# Mutating a nanobody against a glyoxalase-family protein

An arginine projected from a strand of the target, its positive tip met by aspartates of a nanobody. The target was a glyoxalase/bleomycin resistance protein/dioxygenase from Alphaproteobacteria, and the binder was a VHH domain of 118 residues. All structures and outcomes here were computed, and none was confirmed by experiment.

Target sequence: MPIQKLDHVNVRTTDLDTMIGFCERILGLKKGRRPGFDFPGAWMYAGDQAIVHLVGASEKLAEYRPDQQLEHYALSATGLADFLAHLRAEKVAYYCRVLPDFGIRQVNIFDPDGNHLHIDFPADEEADLSDYDGAS

Starting binder sequence: QVQLVESGGGLVQAGGSLRLSCAASRSIAGIHRMGWYRQAPGKQRELVADILKDGDTGYADSVKGRFTIARDNAKNTAYLQMNSLKPEDTAVYYCNAIKIRRGFIFLWGQGTQVTVSS

The predicted pose of the binder on its target:
């Protein structure tokens, strides 16, 4: 049977509450049902799909590096202009990319643990694509 | 710390070509993204083109097919080849670089003027 979709990403963190907050406040995901595991964690939902699984870790994890083999993950969304305004209000740094051949505009951000992700929007959504360094 | 210096701007007639260069003071091999922005008088700065460390490129709709971005790590330089220039391309062009160190570090050049006469 052919693969249908990427089901979820699993992200380990030593600061579970901060990562839950990021998923909720920045990405608009919701914490939801999770199996009764004997380790700390949270499943973060887009609609009825738990697309990000957070796992609490008590030990220091390796620092994220831009040259590691899993460099980023990506999500799809609508509402580009509102999302960029939200990132500025939350002082989350970002840069954008325009990829006309794929019909998308990308917004690239880092989560609190330094993991790289981007959110892809339909190319027909107009917005000010100036980058933002998080300082102002 | 990496410093960026743009060159290659100038006055050109519509339909002509220019090649902008962005020379870096240090190796760009580890630079995550290099890009070009432009700003016309009275307008907001807009993204023109970018290139990632792996060579993946992106372009604004208004320049796609006319402009080409490249990076030459051996020469520590990024280039913007601008063909079929239009008066609407008149602007100050800024080189930008992004490093990743627990988040983004943004670096900007001082800009170079491009003027396209009709």
């Amino acid at each position: 049977m052919p693969i249908q979709k990427l089901d979820h990403v699993n992200v380990r963190t030593t600061d579970l509450d901060t990562m839950i907050g990021f998923c909720e406040r920045i990405l608009g995901l919701k914490k939801g049902r999770r199996p009764g595991f004997d380790f700390p964690g949270a499943w973060m939902y887009a609609g009825d799909q738990a697309i990000v699984h957070l796992v609490g870790a008590s030990e220091k994890l390796a620092e994220y590096r831009p040259d590691q083999q899993l460099e980023h993950y990506a999500l799809s969304a609508t509402g580009l202009a509102d999302f960029l305004a939200h990132l500025r209000a939350e002082k989350v740094a970002y840069y954008c990319r325009v990829l006309p051949d794929f019909g998308i505009r990308q917004v690239n951000i880092f989560d609190p643990d330094g993991n790289h992700l981007h959110i892809d929007f339909p190319a027909d959504e107009e917005a000010d694509l100036s980058d933002y360094d998080g300082a102002s | 710390q990496v410093q960026l210096v743009e060159s290659g701007g100038g006055l050109v007639q519509a339909g002509g070509s220019l090649r902008l260069s962005c020379a870096a003071s240090r190796s760009i091999a580890g630079i995550h993204r290099m890009g070009w922005y432009r700003q016309a008088p009275g307008k907001q700065r807009e993204l023109v083109a970018d290139i990632l460390k792996d060579g993946d490129t992106g372009y604004a709709d208004s320049v796609k097919g006319r402009f080409t971005i490249a990076r030459d790590n051996a020469k520590n330089t990024a280039y913007l080849q601008m063909n079929s220039l239009k008066p609407e391309d008149t602007a100050v062009y800024y080189c930008n670089a992004i490093k990743i160190r627990r988040g983004f570090i943004f670096l900007w050049g001082q800009g170079t003027q491009v003027t396209v006469s009709s």

Residues are numbered sequentially along each chain, without an antibody numbering scheme. In the starting model, that arginine, target Arg97, formed salt bridges with Asp50 and Asp56 of the binder's CDR2 loop. From CDR3, Phe104 lay against a largely aromatic target patch that included Tyr94, Tyr95 and Phe110, while Phe106 rested on the target loop from Asp131 to Asp133.

Each candidate was made from, and compared with, the working design, meaning the best design up to that point. Mutations came in groups, so each outcome belonged to the whole group.

## G58S and F106N

The first candidate carried G58S and F106N, and the predicted verdict was a greatly impaired binder. Binder Gly58 had only grazed target Arg97 to Leu99, whereas Phe106 had lain against target Asp131, Tyr132 and Asp133. A small polar asparagine plausibly could not replace that ring, but the candidate had no reliable pose in which to check. The starting design was kept.

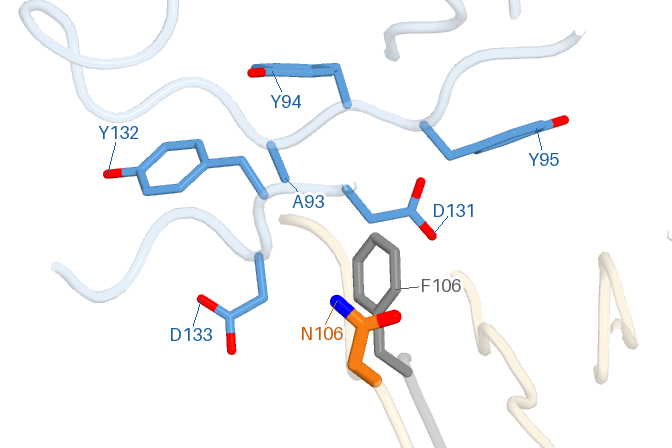
F106N, with the old side chain in gray, the new one in orange and target residues, including Asp131, Tyr132 and Asp133, in blue. Here and below, any dashes link polar atoms that lie close in one sampled model; a bond that most other predictions lack is treated as absent in the text.

## D50Q, D56L and F106M

Following D50Q, D56L and F106M, the target was predicted to be bound far worse than by the working design. Neither glutamine nor leucine carries the charge with which the binder's aspartates had engaged target Arg97, and the ring at binder position 106 went as well. Any of these losses could have mattered, and the new contacts could not be modelled with confidence.

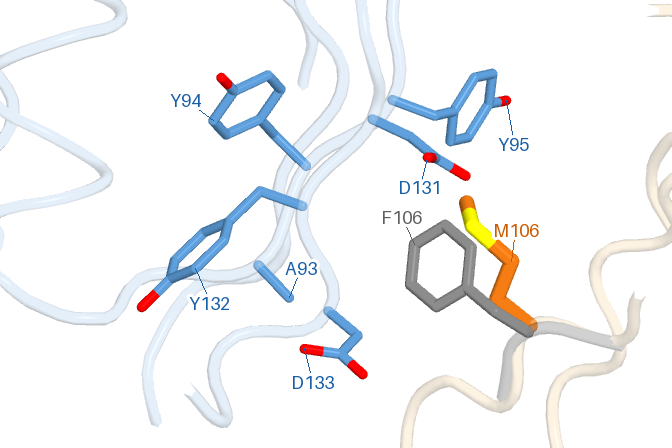
F106M, with the candidate laid onto the earlier design's pose, near target Asp131, Tyr132 and Asp133.

## Y59F and I100Y

Owing to Y59F and I100Y, the modelled complex strengthened. Binder Ile100 had touched target Pro66 and Phe110. The tyrosine instead packed against target Tyr95, Phe110 and His116 and hydrogen-bonded to Tyr95, which binder His32 released. Binder Phe59 kept the backbone hydrogen bond to target Val98, a bond that needs no side-chain hydroxyl.

Elsewhere, binder Lys53 gained a salt bridge to target Asp67, and binder Arg102 settled against target Tyr64. The new aromatic packing may have helped, though its share was not isolated. This candidate became the working design.

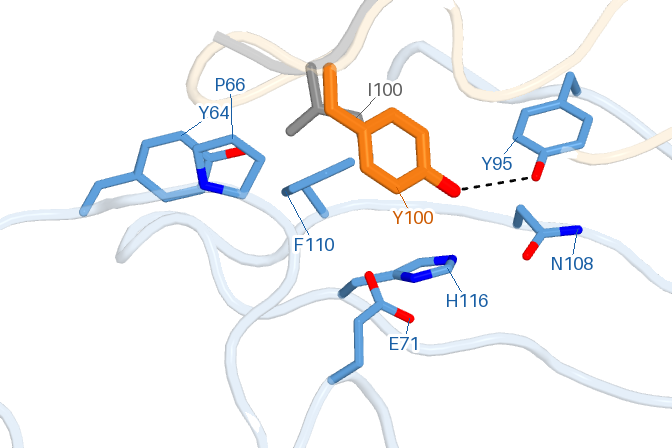
I100Y among target Pro66, Tyr95, Phe110 and His116.

## Y100F and F104M

When the binder carried Y100F and F104M, its predicted affinity held about steady. Binder Phe100 lacked the hydrogen bond to target Tyr95 but packed against it and against Pro66 and Phe110. Binder Met104 still covered target Ala93 to Tyr95 and Phe110, giving up Asn108 and Ile109. Flexible, nonpolar methionine thus seemed a workable substitute for the ring, but neither mutation was carried forward.

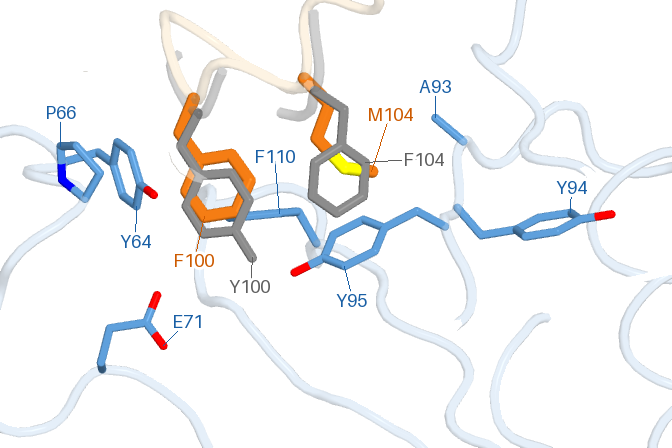
F104M and Y100F beside target Pro66, Tyr94, Tyr95 and Phe110.

## F59Y, I98V and Y100I

By prediction, F59Y, I98V and Y100I left the binder holding the target less tightly. Binder Val98 touched target Tyr95 as isoleucine had, while Ile100 gave up the tyrosine's contacts with target Tyr95 and His116 and reached Tyr64 and Pro66. Reversing both earlier mutations probably undid their benefit, though the shorter valine may have contributed.

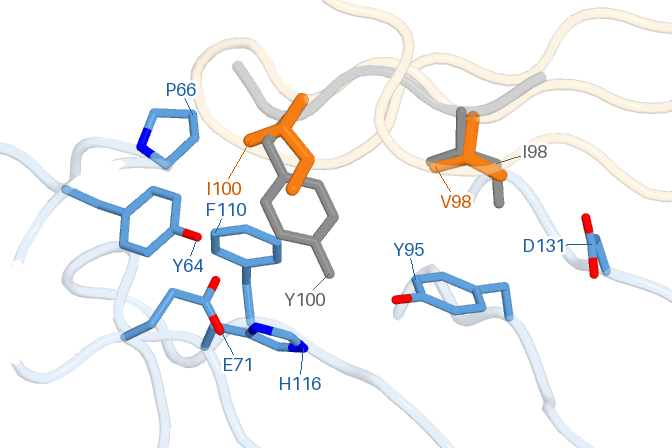
Y100I and I98V near target Pro66, Tyr95, Phe110 and His116.

## D50Y, L52I and R102Y

For the D50Y, L52I and R102Y candidate, the computed verdict was a severely impaired binder. Binder Asp50 and Leu52 had both pressed against target Arg97, and binder Arg102 had met target Tyr64 through packing and a backbone hydrogen bond. No trustworthy pose emerged. Replacing a small salt-bridging acid with a bulky neutral ring was one likely cause.

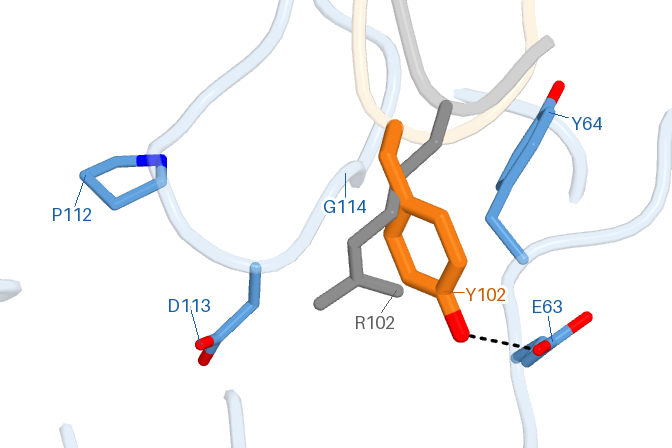
R102Y near target Glu63, Tyr64 and Asp113.

## R33Y and D50Q

After R33Y and D50Q, the target was expected to be bound much more weakly. Binder Arg33 had lain against target Tyr95, hydrogen-bonded to the Cys96 backbone and paired with Asp131, while binder Asp50 had paired with target Arg97. The new arrangement was uncertain, but neutral side chains could preserve neither salt bridge, which suggested that matching the target's charges mattered.

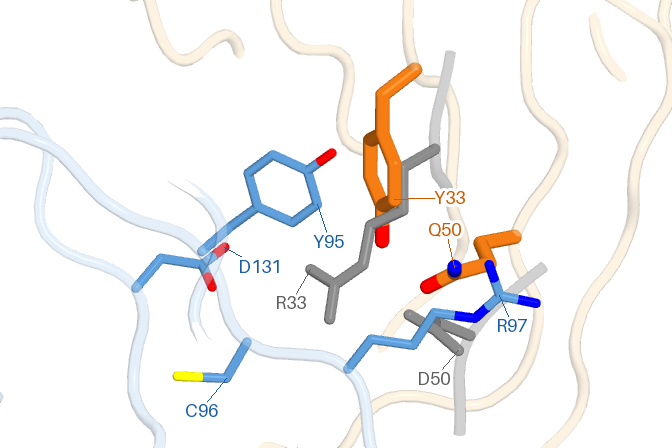
R33Y and D50Q with target Tyr95, Cys96, Arg97 and Asp131.

## K53R and F104Y

With K53R and F104Y, the predicted complex weakened sharply. Binder Arg53 lay against target Pro66 in place of the lysine's salt bridge to Asp67. Binder Tyr104 kept most of the phenylalanine's contacts but lost target Asn108. Hydrogen bonds also vanished from binder Asp56, Phe59 and Tyr100 to target Arg97, Val98 and Tyr95, respectively. Chemically conservative mutations had apparently disturbed the fit well beyond their own positions.

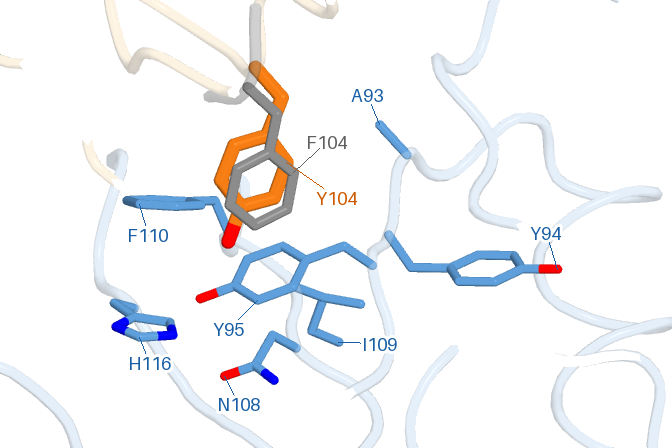
F104Y against target Tyr94, Tyr95, Asn108 and Phe110.

## D56T, N96S and F104L

Once the binder carried D56T, N96S and F104L, its computed affinity fell steeply. Binder Thr56 kept the backbone hydrogen bond to target Arg97 but could not form the salt bridge, and Ser96 lost the asparagine's hydrogen bond to target Asp131. Binder Tyr100 also parted from target Tyr95 and His116. Leucine at binder position 104 touched the same target residues as methionine had, so the other losses may have weighed more.

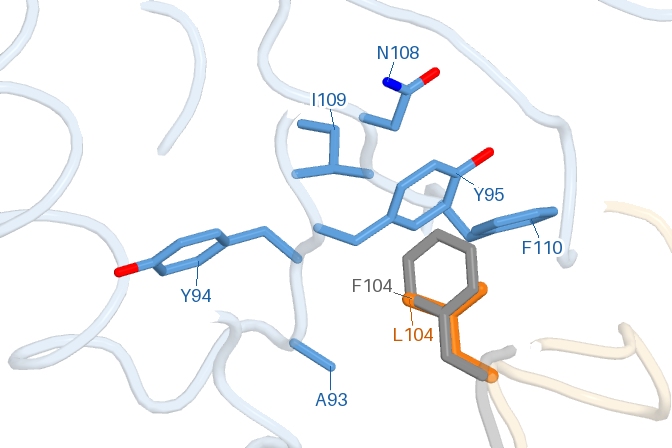
F104L beside target Ala93, Tyr94, Tyr95 and Phe110.

## G58M, G103W and F106K

G58M, G103W and F106K were predicted to leave the binder far less tightly attached. Binder Gly58 had only brushed the target's Arg97 strand, and Gly103 the target's Phe110. Large side chains may not have fitted there, and lysine may have been a poor substitute for binder Phe106 despite the target aspartates nearby. Without a dependable pose, these remained guesses.

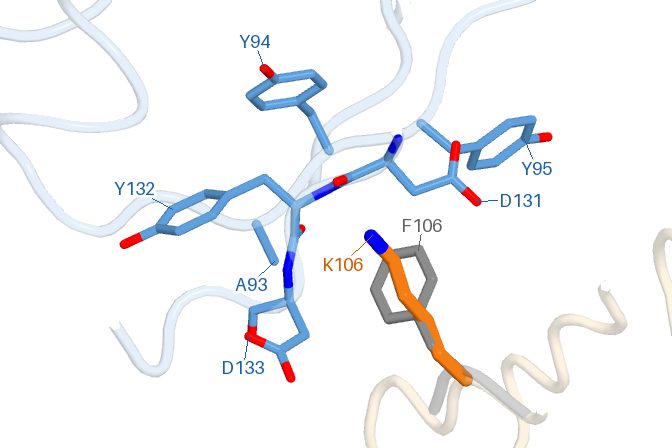
F106K, with the candidate laid onto the earlier design's pose, beside target Asp131, Tyr132 and Asp133.

## L52F, T57Q and F104A

The L52F, T57Q and F104A candidate received a predicted verdict of much poorer binding. It could not be placed reliably on the target. Alanine removed most of the side chain that had covered the target's aromatic patch, a plausible cost. Binder Leu52 had packed against target Arg97 and binder Thr57 had skimmed it, so enlarging them may also have caused crowding.

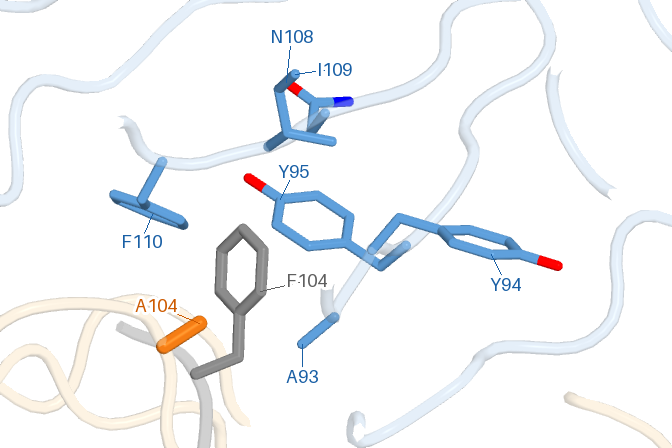
F104A facing target Tyr94, Tyr95, Ile109 and Phe110.

## K53S and F59Y

Following K53S and F59Y, the target was modelled as less well bound than by the working design. Binder Ser53 made no lasting contact where lysine had paired with target Asp67, and binder Arg102 stopped packing against target Tyr64. Binder Tyr59 retained the backbone bond to target Val98, leaving the missing salt bridge as the more evident explanation.

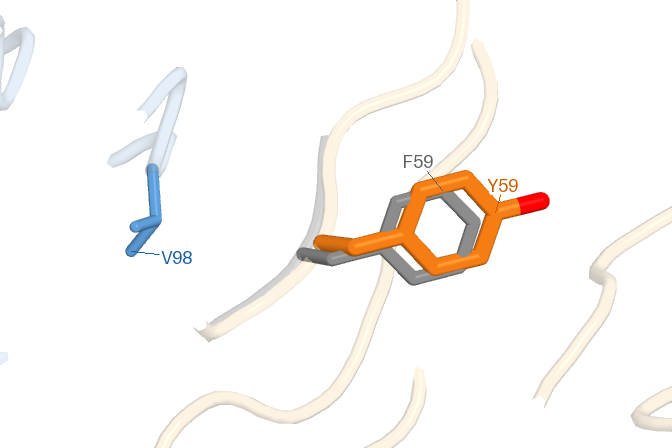
F59Y next to target Val98.

## L52I, Y100H and G103F

As a result of L52I, Y100H and G103F, the computed complex weakened. Binder Ile52 stayed against target Arg97, and Phe103 made hardly more contact with target Phe110 than glycine had. Binder His100 kept target Phe110 and His116 but traded Tyr95 for a hydrogen bond to Glu71. The more polar ring perhaps suited this aromatic surface less well.

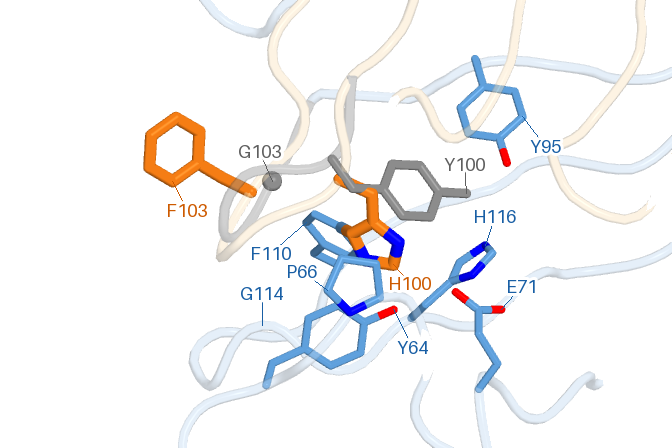
Y100H and G103F near target Glu71, Tyr95, Phe110 and His116.

## L52I, Y100V and F104M

When the binder carried L52I, Y100V and F104M, its predicted affinity rose. Binder Ile52 maintained the packing against target Arg97, and Met104 covered target Ala93 to Tyr95 and Phe110. The small Val100 sat against target Pro66 and Phe110, leaving Tyr95 and His116. Binder His32 regained its packing and hydrogen bond with target Tyr95, and binder Lys53 added packing against target Asp67.

Ile52 and Met104 had each appeared before in candidates that brought no gain, so the benefit probably lay in the valine or in the combination. All three mutations entered the working design.

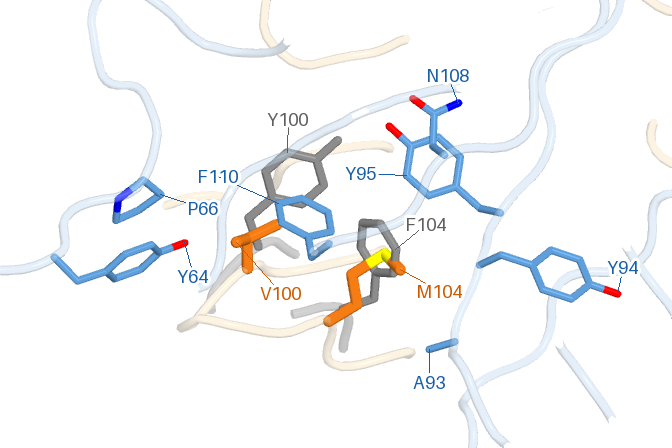
F104M and Y100V with target Pro66, Tyr94, Tyr95 and Phe110.

## D50E and F106L

In the prediction, D50E and F106L left the binder gripping the target far less tightly. Binder Glu50 preserved the salt bridge to target Arg97, but Leu106 reached only target Asp133, where phenylalanine had also met Ala93, Asp131 and Tyr132. Binder Arg33 lost its bond to the target Cys96 backbone, and binder Tyr37 its packing against target Asp131. Either the missing ring or the longer acid could have loosened the fit.

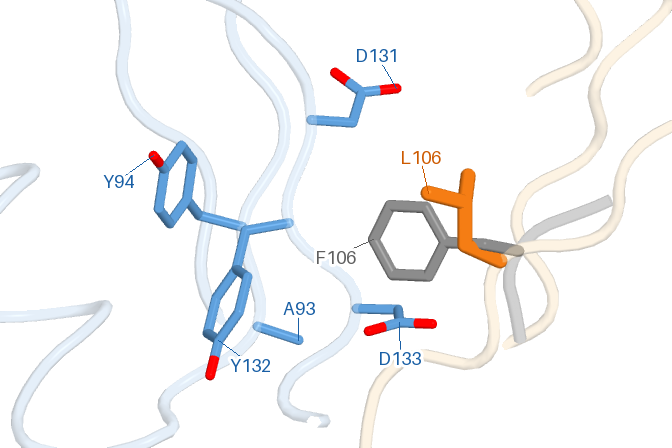
F106L beside target Ala93, Asp131, Tyr132 and Asp133.

## I52L and D56E

For I52L with D56E, the computed verdict was an impaired binder. Binder Leu52 still touched target Arg97. Binder Glu56 packed against that arginine and kept the salt bridge, but the backbone hydrogen bond was gone, and binder Arg33 now lay close to the arginine's like charge. Geometry therefore seemed to count here as well as charge.

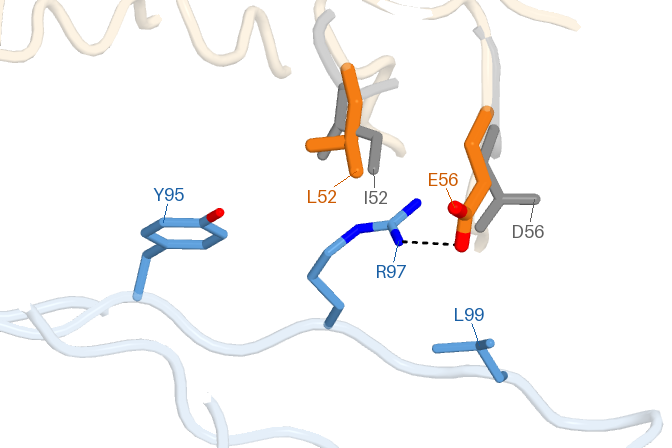
D56E and I52L around target Tyr95, Arg97 and Leu99.

## I52L, K53S and F59Y

Following I52L, K53S and F59Y, the target was predicted to be bound worse than by the working design. The binder shifted, with its Leu52 touching target Tyr95 as well as Arg97, and its Ser53 meeting target Pro66 instead of Asp67. Binder Tyr59 lost the backbone bond to target Val98. Tyrosine had made that bond in earlier designs, so its loss probably reflected the overall movement.

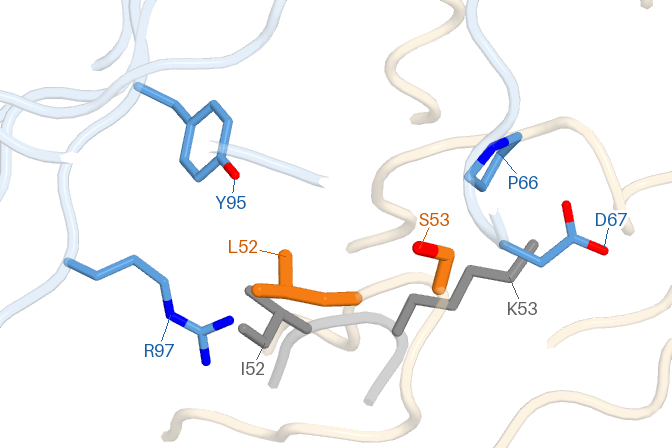
I52L and K53S near target Pro66, Asp67, Tyr95 and Arg97.

## The resulting design

The best design overall combined L52I, Y59F, I100V and F104M relative to the start. It was predicted to bind far better than the starting nanobody, and its interface was modelled with confidence.

Final binder sequence: QVQLVESGGGLVQAGGSLRLSCAASRSIAGIHRMGWYRQAPGKQRELVADIIKDGDTGFADSVKGRFTIARDNAKNTAYLQMNSLKPEDTAVYYCNAIKVRRGMIFLWGQGTQVTVSS

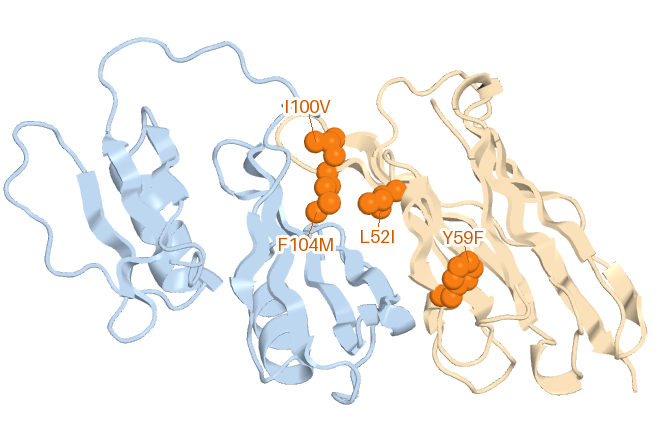
The whole final complex, with the target in pale blue, the binder in pale orange and the side chains that differ from the start as orange spheres.

## What the predictions favored

Because no mutation was tried alone against the working design, these preferences were inferred from combinations. Around target Arg97, the predictions favored short acids at binder positions 50 and 56, with an aliphatic side chain at 52, isoleucine in the best design. Every candidate that replaced either aspartate fared worse, even with glutamate. The same held for replacing binder Lys53, which faced target Asp67, and for the one replacement of binder Arg33, which reached target Tyr95, Cys96 and Asp131. Phenylalanine was favored at binder position 59, although its backbone contact did not explain why.

Around target Tyr95 and Phe110, the predictions favored largely nonpolar packing from binder positions 98, 100 and 104. Position 100 could reach target Tyr95 with tyrosine or phenylalanine or, in the best design, hold a valine while binder His32 engaged that ring. Position 104 accepted phenylalanine or methionine, whereas tyrosine, leucine and alanine appeared only in much poorer candidates. Against the target's Asp131 to Asp133 loop, every replacement of binder Phe106 accompanied a large predicted loss.

The changes to avoid were therefore neutralizing or lengthening the binder's salt-bridging residues, removing its ring at 106 and, more tentatively, enlarging its glycines at 58 and 103.